Side-chain replacements in a minibinder against a GIY-YIG nuclease family protein

The target was a GIY-YIG nuclease family protein from Bacteroidota, with the sequence: MNFYVYIIYSTSRNIFYTGISTNPIKRLQYHNNAKDGFTSHGRPWQLLWSTYIGSRSDAEALEKKIKNLSQQRKIHFMKKYHDGIYDAELFNSLKS

The starting minibinder had the sequence: DEDEDEDEDEDEEDEVLAEGGDRGRRILRLLRASSKINRLIRAARRGDRRRFRRTLSKIMKMARNNPELRRQFRIRMAAFLAQ

Folding the sequences together gives this model.
């Protein structure tokens, strides 16, 4: 019951992907090695932001709210909750 | 240079996150709790004792009326200390 919500960024496609996982760093490695599925087309991915939530149900609820944000709204969200930023250099390059 | 830790007043983004009645408000509380614990863990990893003590003090004040924060704190600090 240790679910995180995470946001990864595709440098090749310039898009965000939001998901949940008990281990976002390990899940990122999975995305970068996947040969099929939605995220395989956006390799390479970088971990941009993550936060612990707890239960799967609560993490899914937050994941859904974040997915419904526009790209600019996702940037604003991460700036507001900046303690979840994993890669500050990458984030700063995107928010301008 | 360093931004003061200012607890955010509710704004339009918080209102959107809180939509859905009690569930939405719960999600916002969980997010805010997680943010403080992230800050605490980061301070611990950096050896920043002043920031750690300040952040811990704020977490303890928040925890009095926040069972989700108390539960997260126990779980996450136990995992952190076991590393």
């Amino acid at each position: 019951m240790n679910f995180y919500v995470y946001i990864i960024y595709s440098t090749s496609r310039n898009i965000f992907y939001t998901g949940i996982s008990t281990n976002p760093i390990k899940r990122l490695q999975y995305h970068n090695n996947a040969k099929d599925g939605f995220t395989s087309h956006g390799r390479p991915w970088q971990l941009l932001w993550s936060t612990y939530i707890g239960s799967r149900s609560d993490a899914e609820a937050l994941e859904k709210k974040i997915k419904n944000l526009s790209q600019q709204r996702k940037i604003h969200f991460m700036k507001k909750y900046h303690d979840g930023i994993y890669d500050a250099e990458l984030f700063n390059s995107l928010k301008s | 240079d360093e931004d003061e830790d200012e607890d955010e007043d509710e704004d339009e983004e918080d209102e959107v996150l809180a939509e859905g009645g009690d569930r939405g408000r719960r999600i916002l509380r969980l997010l805010r709790a997680s943010s403080k614990i992230n800050r605490l863990i980061r301070a611990a990893r950096r050896g920043d004792r002043r920031r750690f003590r300040r952040t811990l003090s704020k977490i303890m004040k928040m925890a009095r009326n926040n069972p989700e924060l108390r539960r997260q704190f126990r779980i996450r600090m136990a995992a952190f200390l076991a590393q």

All structures and changes in binding described here were computed predictions, and none was measured in the laboratory.

The first candidate changed R to A at position 32 and S to P at position 34, both in the binder's second helix: a worse predicted binder. S34 had made hydrogen bonds to target T51 and the backbone of Y52, whereas proline rested against target D83 in a shifted pose. Position 32 only grazed target Y81 before and after. Proline lacks a hydroxyl and strains helices, making it a plausible cause, although the two replacements were not separated.

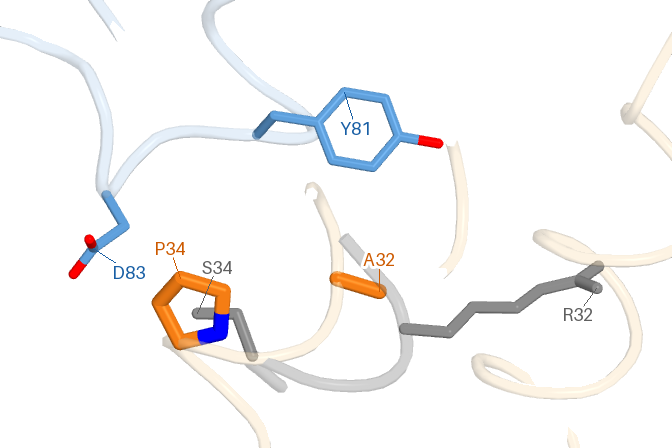
S to P at position 34 and R to A at position 32 near target Y81 and D83, with the old binder laid onto the new pose (old side chains gray, new ones orange, target residues blue). Here and below, any dashes link polar atoms that lie close in one sampled model; some don't hold up in repeat predictions, and the text doesn't count them.

With S to V at position 34 alone in place, predicted binding fell far below that of the starting design. No reliable pose emerged, so the new contacts could not be read. Valine is branched and cannot reproduce serine's side-chain hydrogen bonds to target T51 and Y52, which suggested that this site needed a small polar residue.

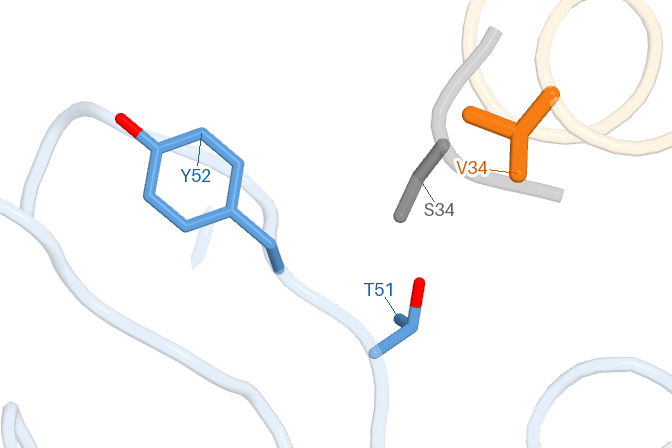
S to V at position 34, with target T51 and Y52.

When G to A at position 24 was introduced into the starting design, modelled binding was weakened. The glycine, early in the second helix, had only brushed target K65, and alanine found no consistent partner. Elsewhere, the salt bridges to target R73 and K80 were rearranged, and binder L17 lost its backbone hydrogen bond to target K65. The local contacts did not explain why an added methyl group mattered.

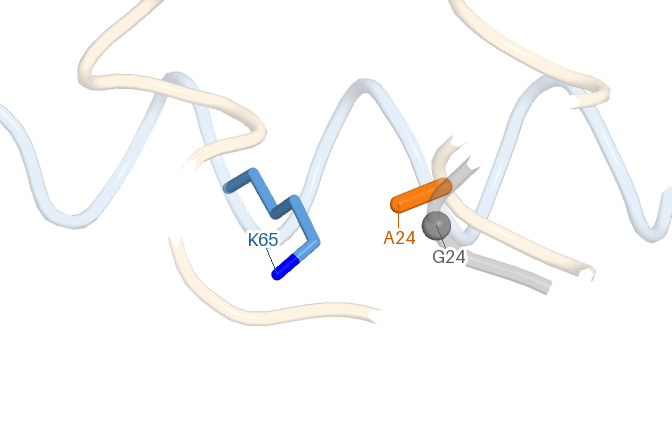
G to A at position 24, with target K65.

The next candidate combined R to E at position 26 with L to N at position 31: a far worse predicted binder, which could not be placed on the target with confidence. In the starting design's second helix, R26 formed a salt bridge with target D58, while L31 lay against target W49, F77 and Y81. Charge repulsion at the former site and a polar amide among aromatic rings at the latter could each have contributed.

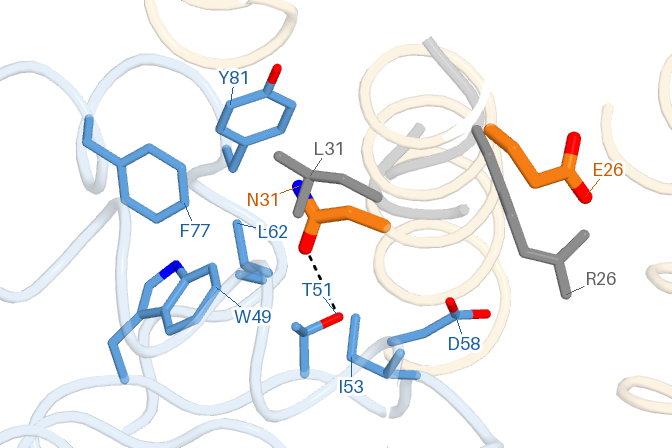
L to N at position 31 and R to E at position 26, with target W49, T51, I53, D58, L62, F77 and Y81.

With E to R at position 13 and R to Q at position 32 in place, predicted binding fell relative to the start. E13, in the first helix, had paired with target R73 and leaned on H76, but arginine only skimmed target K80. Q32 lost a marginal contact with target Y81, and binder L17 left target F77 and Y81. A positive side chain probably suited these basic surroundings poorly, though its effect was not isolated.

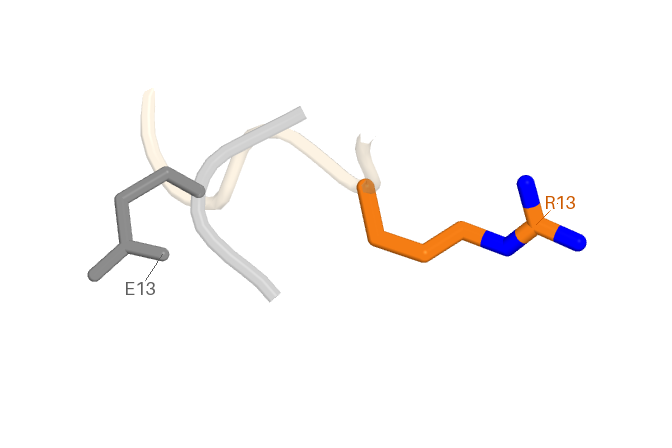
E to R at position 13, with the old binder laid onto the new pose and no target residue near enough to be drawn.

When I to T at position 27 was introduced, computed binding was left essentially unchanged, and the starting design was retained. From the second helix, isoleucine had contacted target D58, A61 and L62, of which threonine kept only L62. Binder L31 also reached target L62, perhaps compensating. The position appeared to tolerate a smaller, uncharged side chain with similar branching.

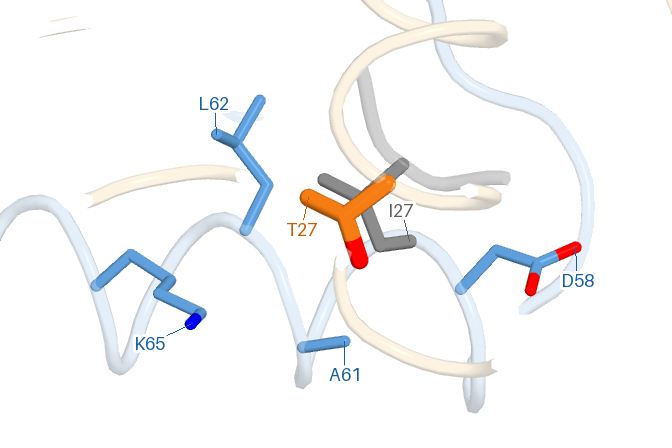
I to T at position 27, with target D58, A61, L62 and K65.

Another candidate paired E to L at position 13 with L to K at position 30: a better predicted binder. Position 13 exchanged its salt bridge to target R73 for packing against L69, H76 and F77, a largely nonpolar patch suited to leucine. In the second helix, K30 preserved the old contact with target I53 and added a salt bridge to D58, as lysine's hydrocarbon stem and charged tip allow. Either replacement could have driven the gain, which came despite lost hydrogen bonds from binder S35 and N38. Both were carried forward in the best design so far.

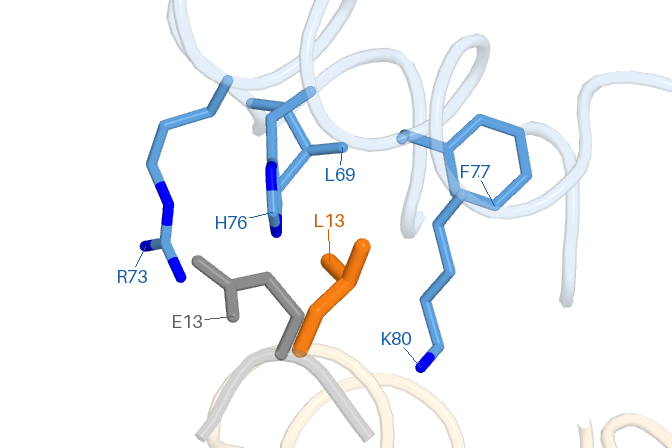
E to L at position 13, with target L69, R73, H76, F77 and K80.

With R to F at position 23 added to that design, predicted binding fell. The arginine, near the beginning of the second helix, had lightly touched target S57, D58 and A61. Phenylalanine settled against A61, but binder L13 lost target L69, and binder L17 lost its hydrogen bond to target K65 and its contact with F77. The local packing seemed not to offset a loosened first helix and the removal of positive charge near target D58.

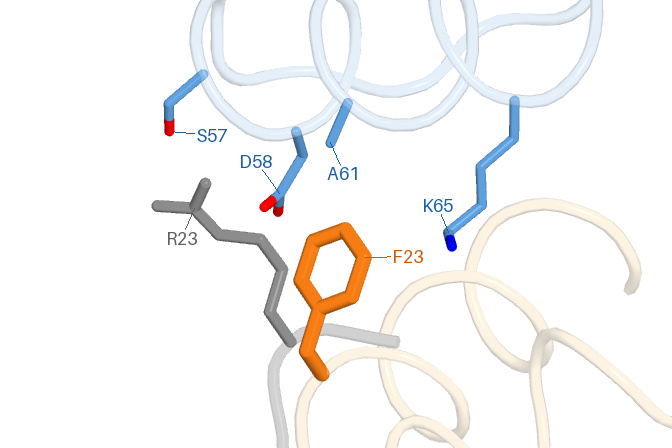
R to F at position 23, with target S57, D58, A61 and K65.

When R to Y at position 39 was introduced into the best design so far, modelled binding was about the same, and the replacement was not kept. Tyrosine maintained this second-helix position's packing against target D83 but gave up the salt bridge, while binder I75 gained contact with target Y52. That salt bridge appeared dispensable, possibly because binder R42 also paired with target D83.

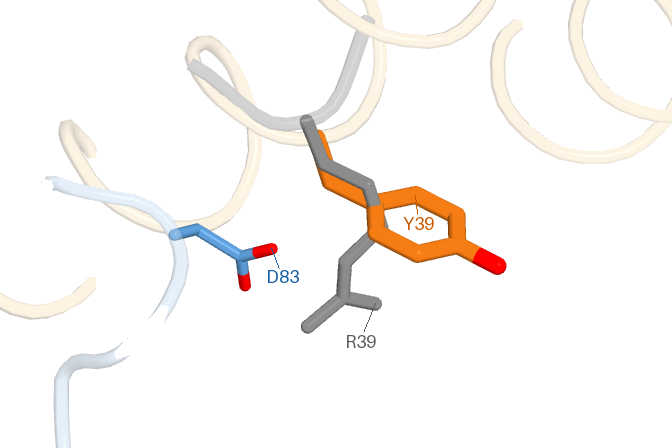
R to Y at position 39, with target D83.

The following candidate changed V to E at position 16, in the first helix: a better predicted binder. Valine had contributed a backbone hydrogen bond to target K65, whereas glutamate formed a salt bridge with target R73, which binder E12 relinquished. Binder N38 also regained its hydrogen bond to target T51, although binder L17 and L31 lost some packing. Position 16 seemed a favorable place from which to offer R73 a negative charge. This candidate became the best design so far.

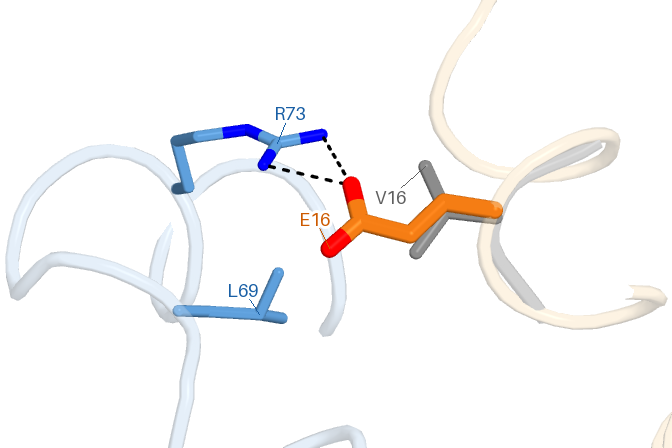
V to E at position 16, with target L69 and R73.

With L to E at position 13 and G to D at position 20 in place, predicted binding fell. In the loop after the first helix, D20 gained a salt bridge to target K65 where glycine had made no lasting contact. E13, however, abandoned target L69, H76 and F77 and merely brushed K80, while binder L17 also lost target F77. The new ion pair apparently could not make up for the lost packing.

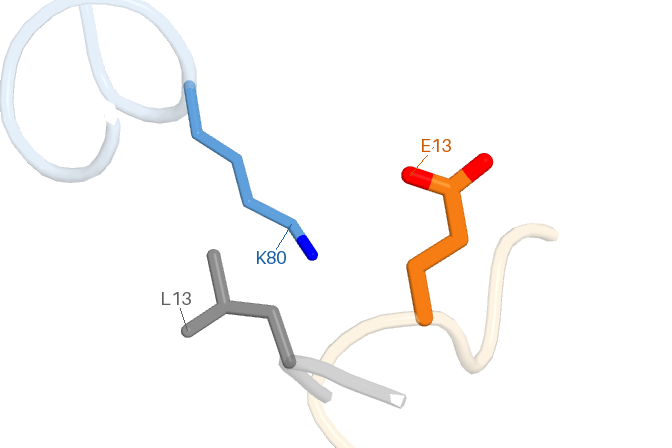
L to E at position 13 near target K80, with the old binder laid onto the new pose.

When L to E at position 13 was introduced alone into the best design so far, computed binding was again weakened. Glutamate once more gave up target L69, H76 and F77 for a glancing contact with K80, and binder L17 lost its hydrogen bond to target K65 and its packing against F77. This candidate isolated the contribution of L13, suggesting that the leucine both covered the nonpolar patch and steadied the first helix.

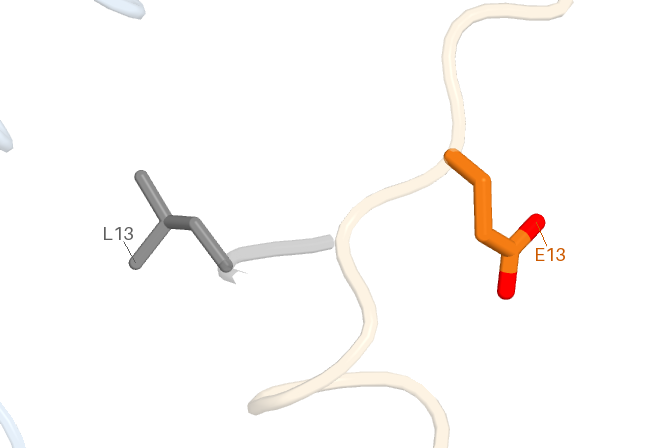
L to E at position 13, with the old binder superposed on the new pose and no target residue close enough to appear.

The next replacement was S to L at position 34: a far worse predicted binder. Serine's hydrogen bonds gave way to faint contacts with target T51, Y52 and D83. Packing changed along the second helix, with binder I27 losing target A61 and binder L31 losing target W49 while gaining L62. Like valine and proline, leucine offered more bulk and no hydroxyl, supporting the inference that a small hydrogen-bonding residue fitted best against this target strand.

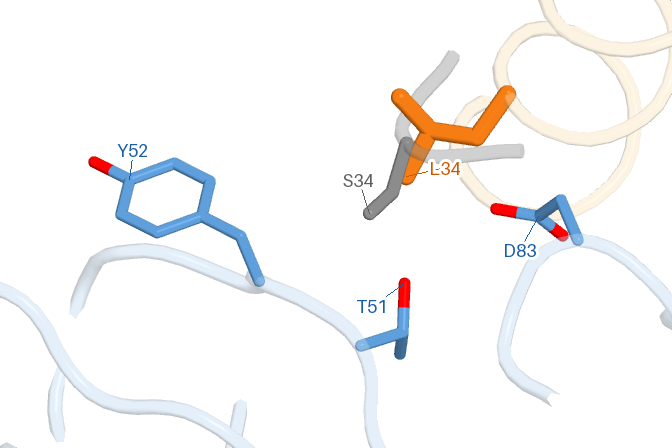
S to L at position 34, with target T51, Y52 and D83.

With D to N at position 11 and R to Q at position 26 in place, predicted binding stayed level, and neither was adopted. The neutral amides removed the salt bridges from D11, in the binder's opening loop, to target K80 and from binder R26 to target D58. N11 had no stable partner, and Q26 scarcely reached D58. Neighboring charges, such as binder D14 and K30, may have made these pairs redundant.

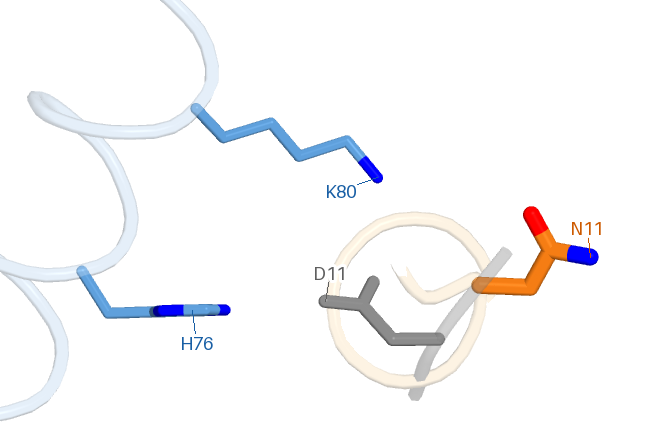
D to N at position 11, with target H76 and K80.

When L to V at position 31 and Q to M at position 72 were introduced together, modelled binding was weakened. The shorter valine kept target F77 and Y81 but exchanged W49 for L62. Methionine, in the fourth helix, retained glutamine's contact with target Y52 and added I53. Binder R32 also came close to the similarly charged target K80, and binder N38 lost its hydrogen bond to target T51. Poorer filling of the aromatic site was a possible cause, but neither replacement was tested alone.

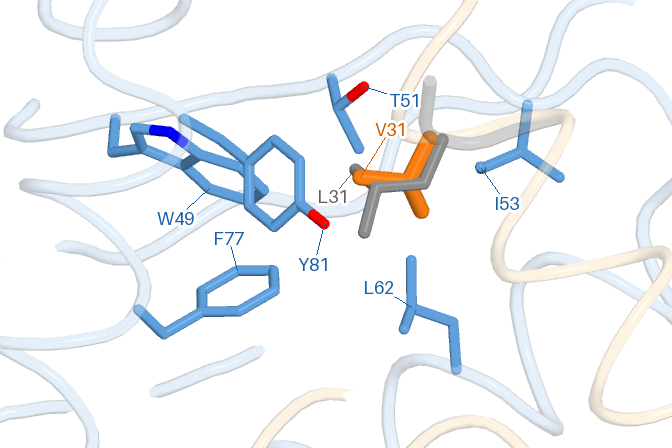
L to V at position 31, with target W49, T51, I53, L62, F77 and Y81.

A further candidate combined D to T at position 11 with L to E at position 13: a worse predicted binder. Threonine touched target K80 without aspartate's salt bridge, and glutamate kept target F77 but lost L69 and H76. Binder L17 and E19 lost their backbone hydrogen bonds to target K65. Since removing L13 had been unfavorable by itself, it could have accounted for this result.

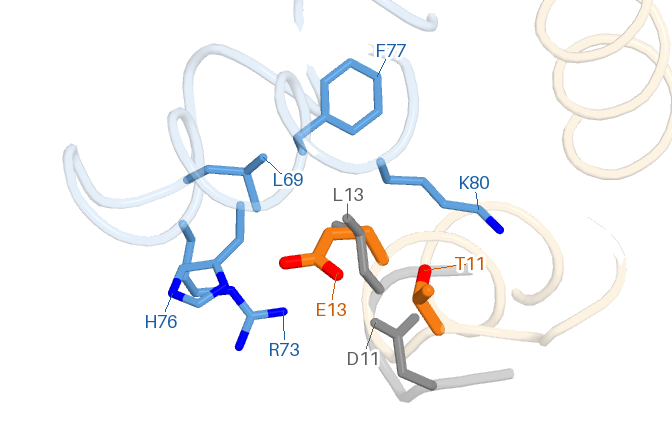
L to E at position 13 and D to T at position 11, with target L69, R73, H76, F77 and K80.

With D to V at position 9 and L to E at position 13 in place, predicted binding fell. Position 9, in the opening loop, kept its backbone hydrogen bond to target K80. E13 retained target L69 and formed a salt bridge with R73 but lost H76 and F77, while binder L17 came away from target K65 and F77. Even with a charged partner, glutamate seemed a poor substitute for leucine.

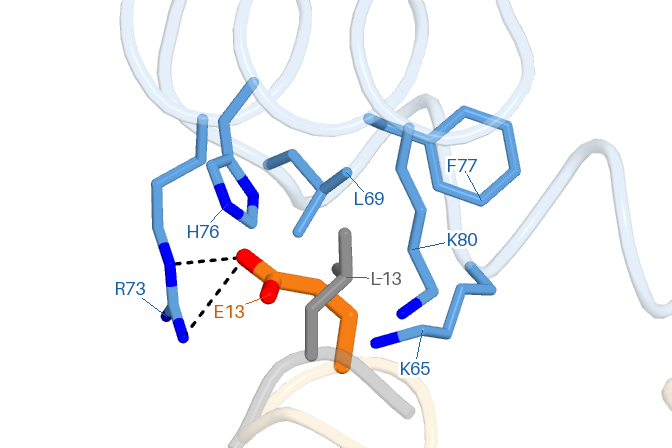
L to E at position 13, with target K65, L69, R73, H76, F77 and K80.

When I to E at position 27 was introduced into the best design so far, computed binding was weakened. Glutamate kept target A61 and gained a salt bridge to K65, but it lost L62 and brought negative charge close to D58. Binder K30 also lost its packing against target I53. Because neutral threonine had been tolerated and had kept L62, repulsion and the loss of that contact were likelier explanations than polarity alone.

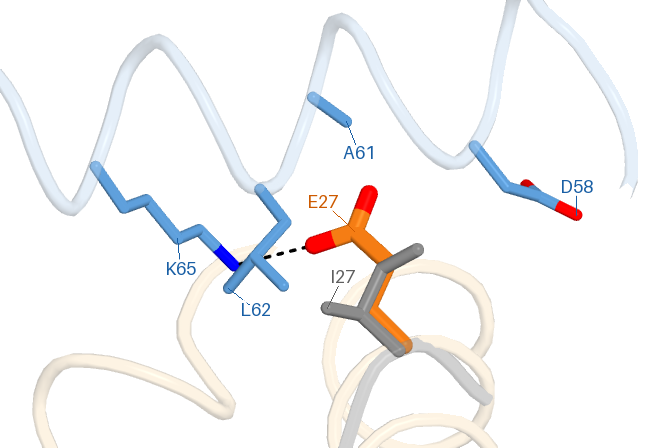
I to E at position 27, with target D58, A61, L62 and K65.

The best design overall carried E to L at position 13, V to E at position 16 and L to K at position 30. It had a confidently modelled interface and was predicted to bind better than the starting design.

Its sequence was: DEDEDEDEDEDELDEELAEGGDRGRRILRKLRASSKINRLIRAARRGDRRRFRRTLSKIMKMARNNPELRRQFRIRMAAFLAQ

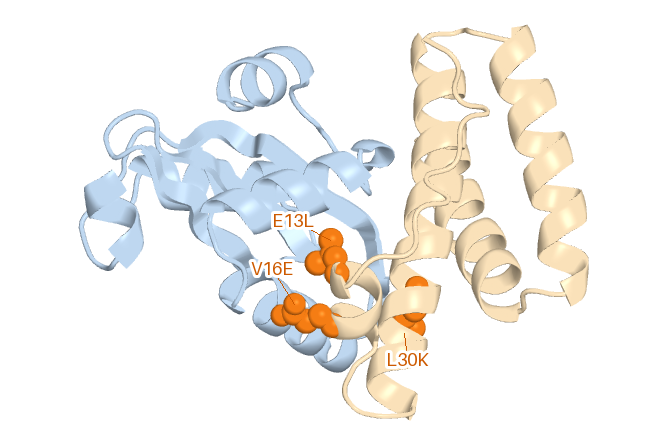
The whole final complex, with the target in pale blue, the binder in pale orange and the side chains that differ from the start as orange spheres.

Taken together, the predictions favored an interface carried mainly by the binder's first two helices, with nonpolar packing bordered by complementary charges. They favored leucine at position 13 against target L69, H76 and F77, beside binder L17, whose hold on target K65 and F77 slipped in many poorer candidates. Position 27 suited an uncharged side chain reaching target L62. Leucine at position 31 appeared to suit target W49, F77 and Y81, although it was only replaced alongside other residues. At position 34, serine, hydrogen-bonded to target T51 and Y52, was preferred to every alternative tried.

Around these contacts, the favored design presented acidic residues, including E16 and D14, to target R73 and K80, and basic residues, including K30 and R42, to target D58 and D83. The salt bridges from positions 11, 26 and 39 could be lost at little predicted cost. The predictions argued against charge at position 13, an acid at position 27 and larger nonpolar residues at position 34, as well as phenylalanine at position 23 and alanine at position 24. A new salt bridge was not expected to improve binding when it came at the expense of the nonpolar packing at position 13 or 27.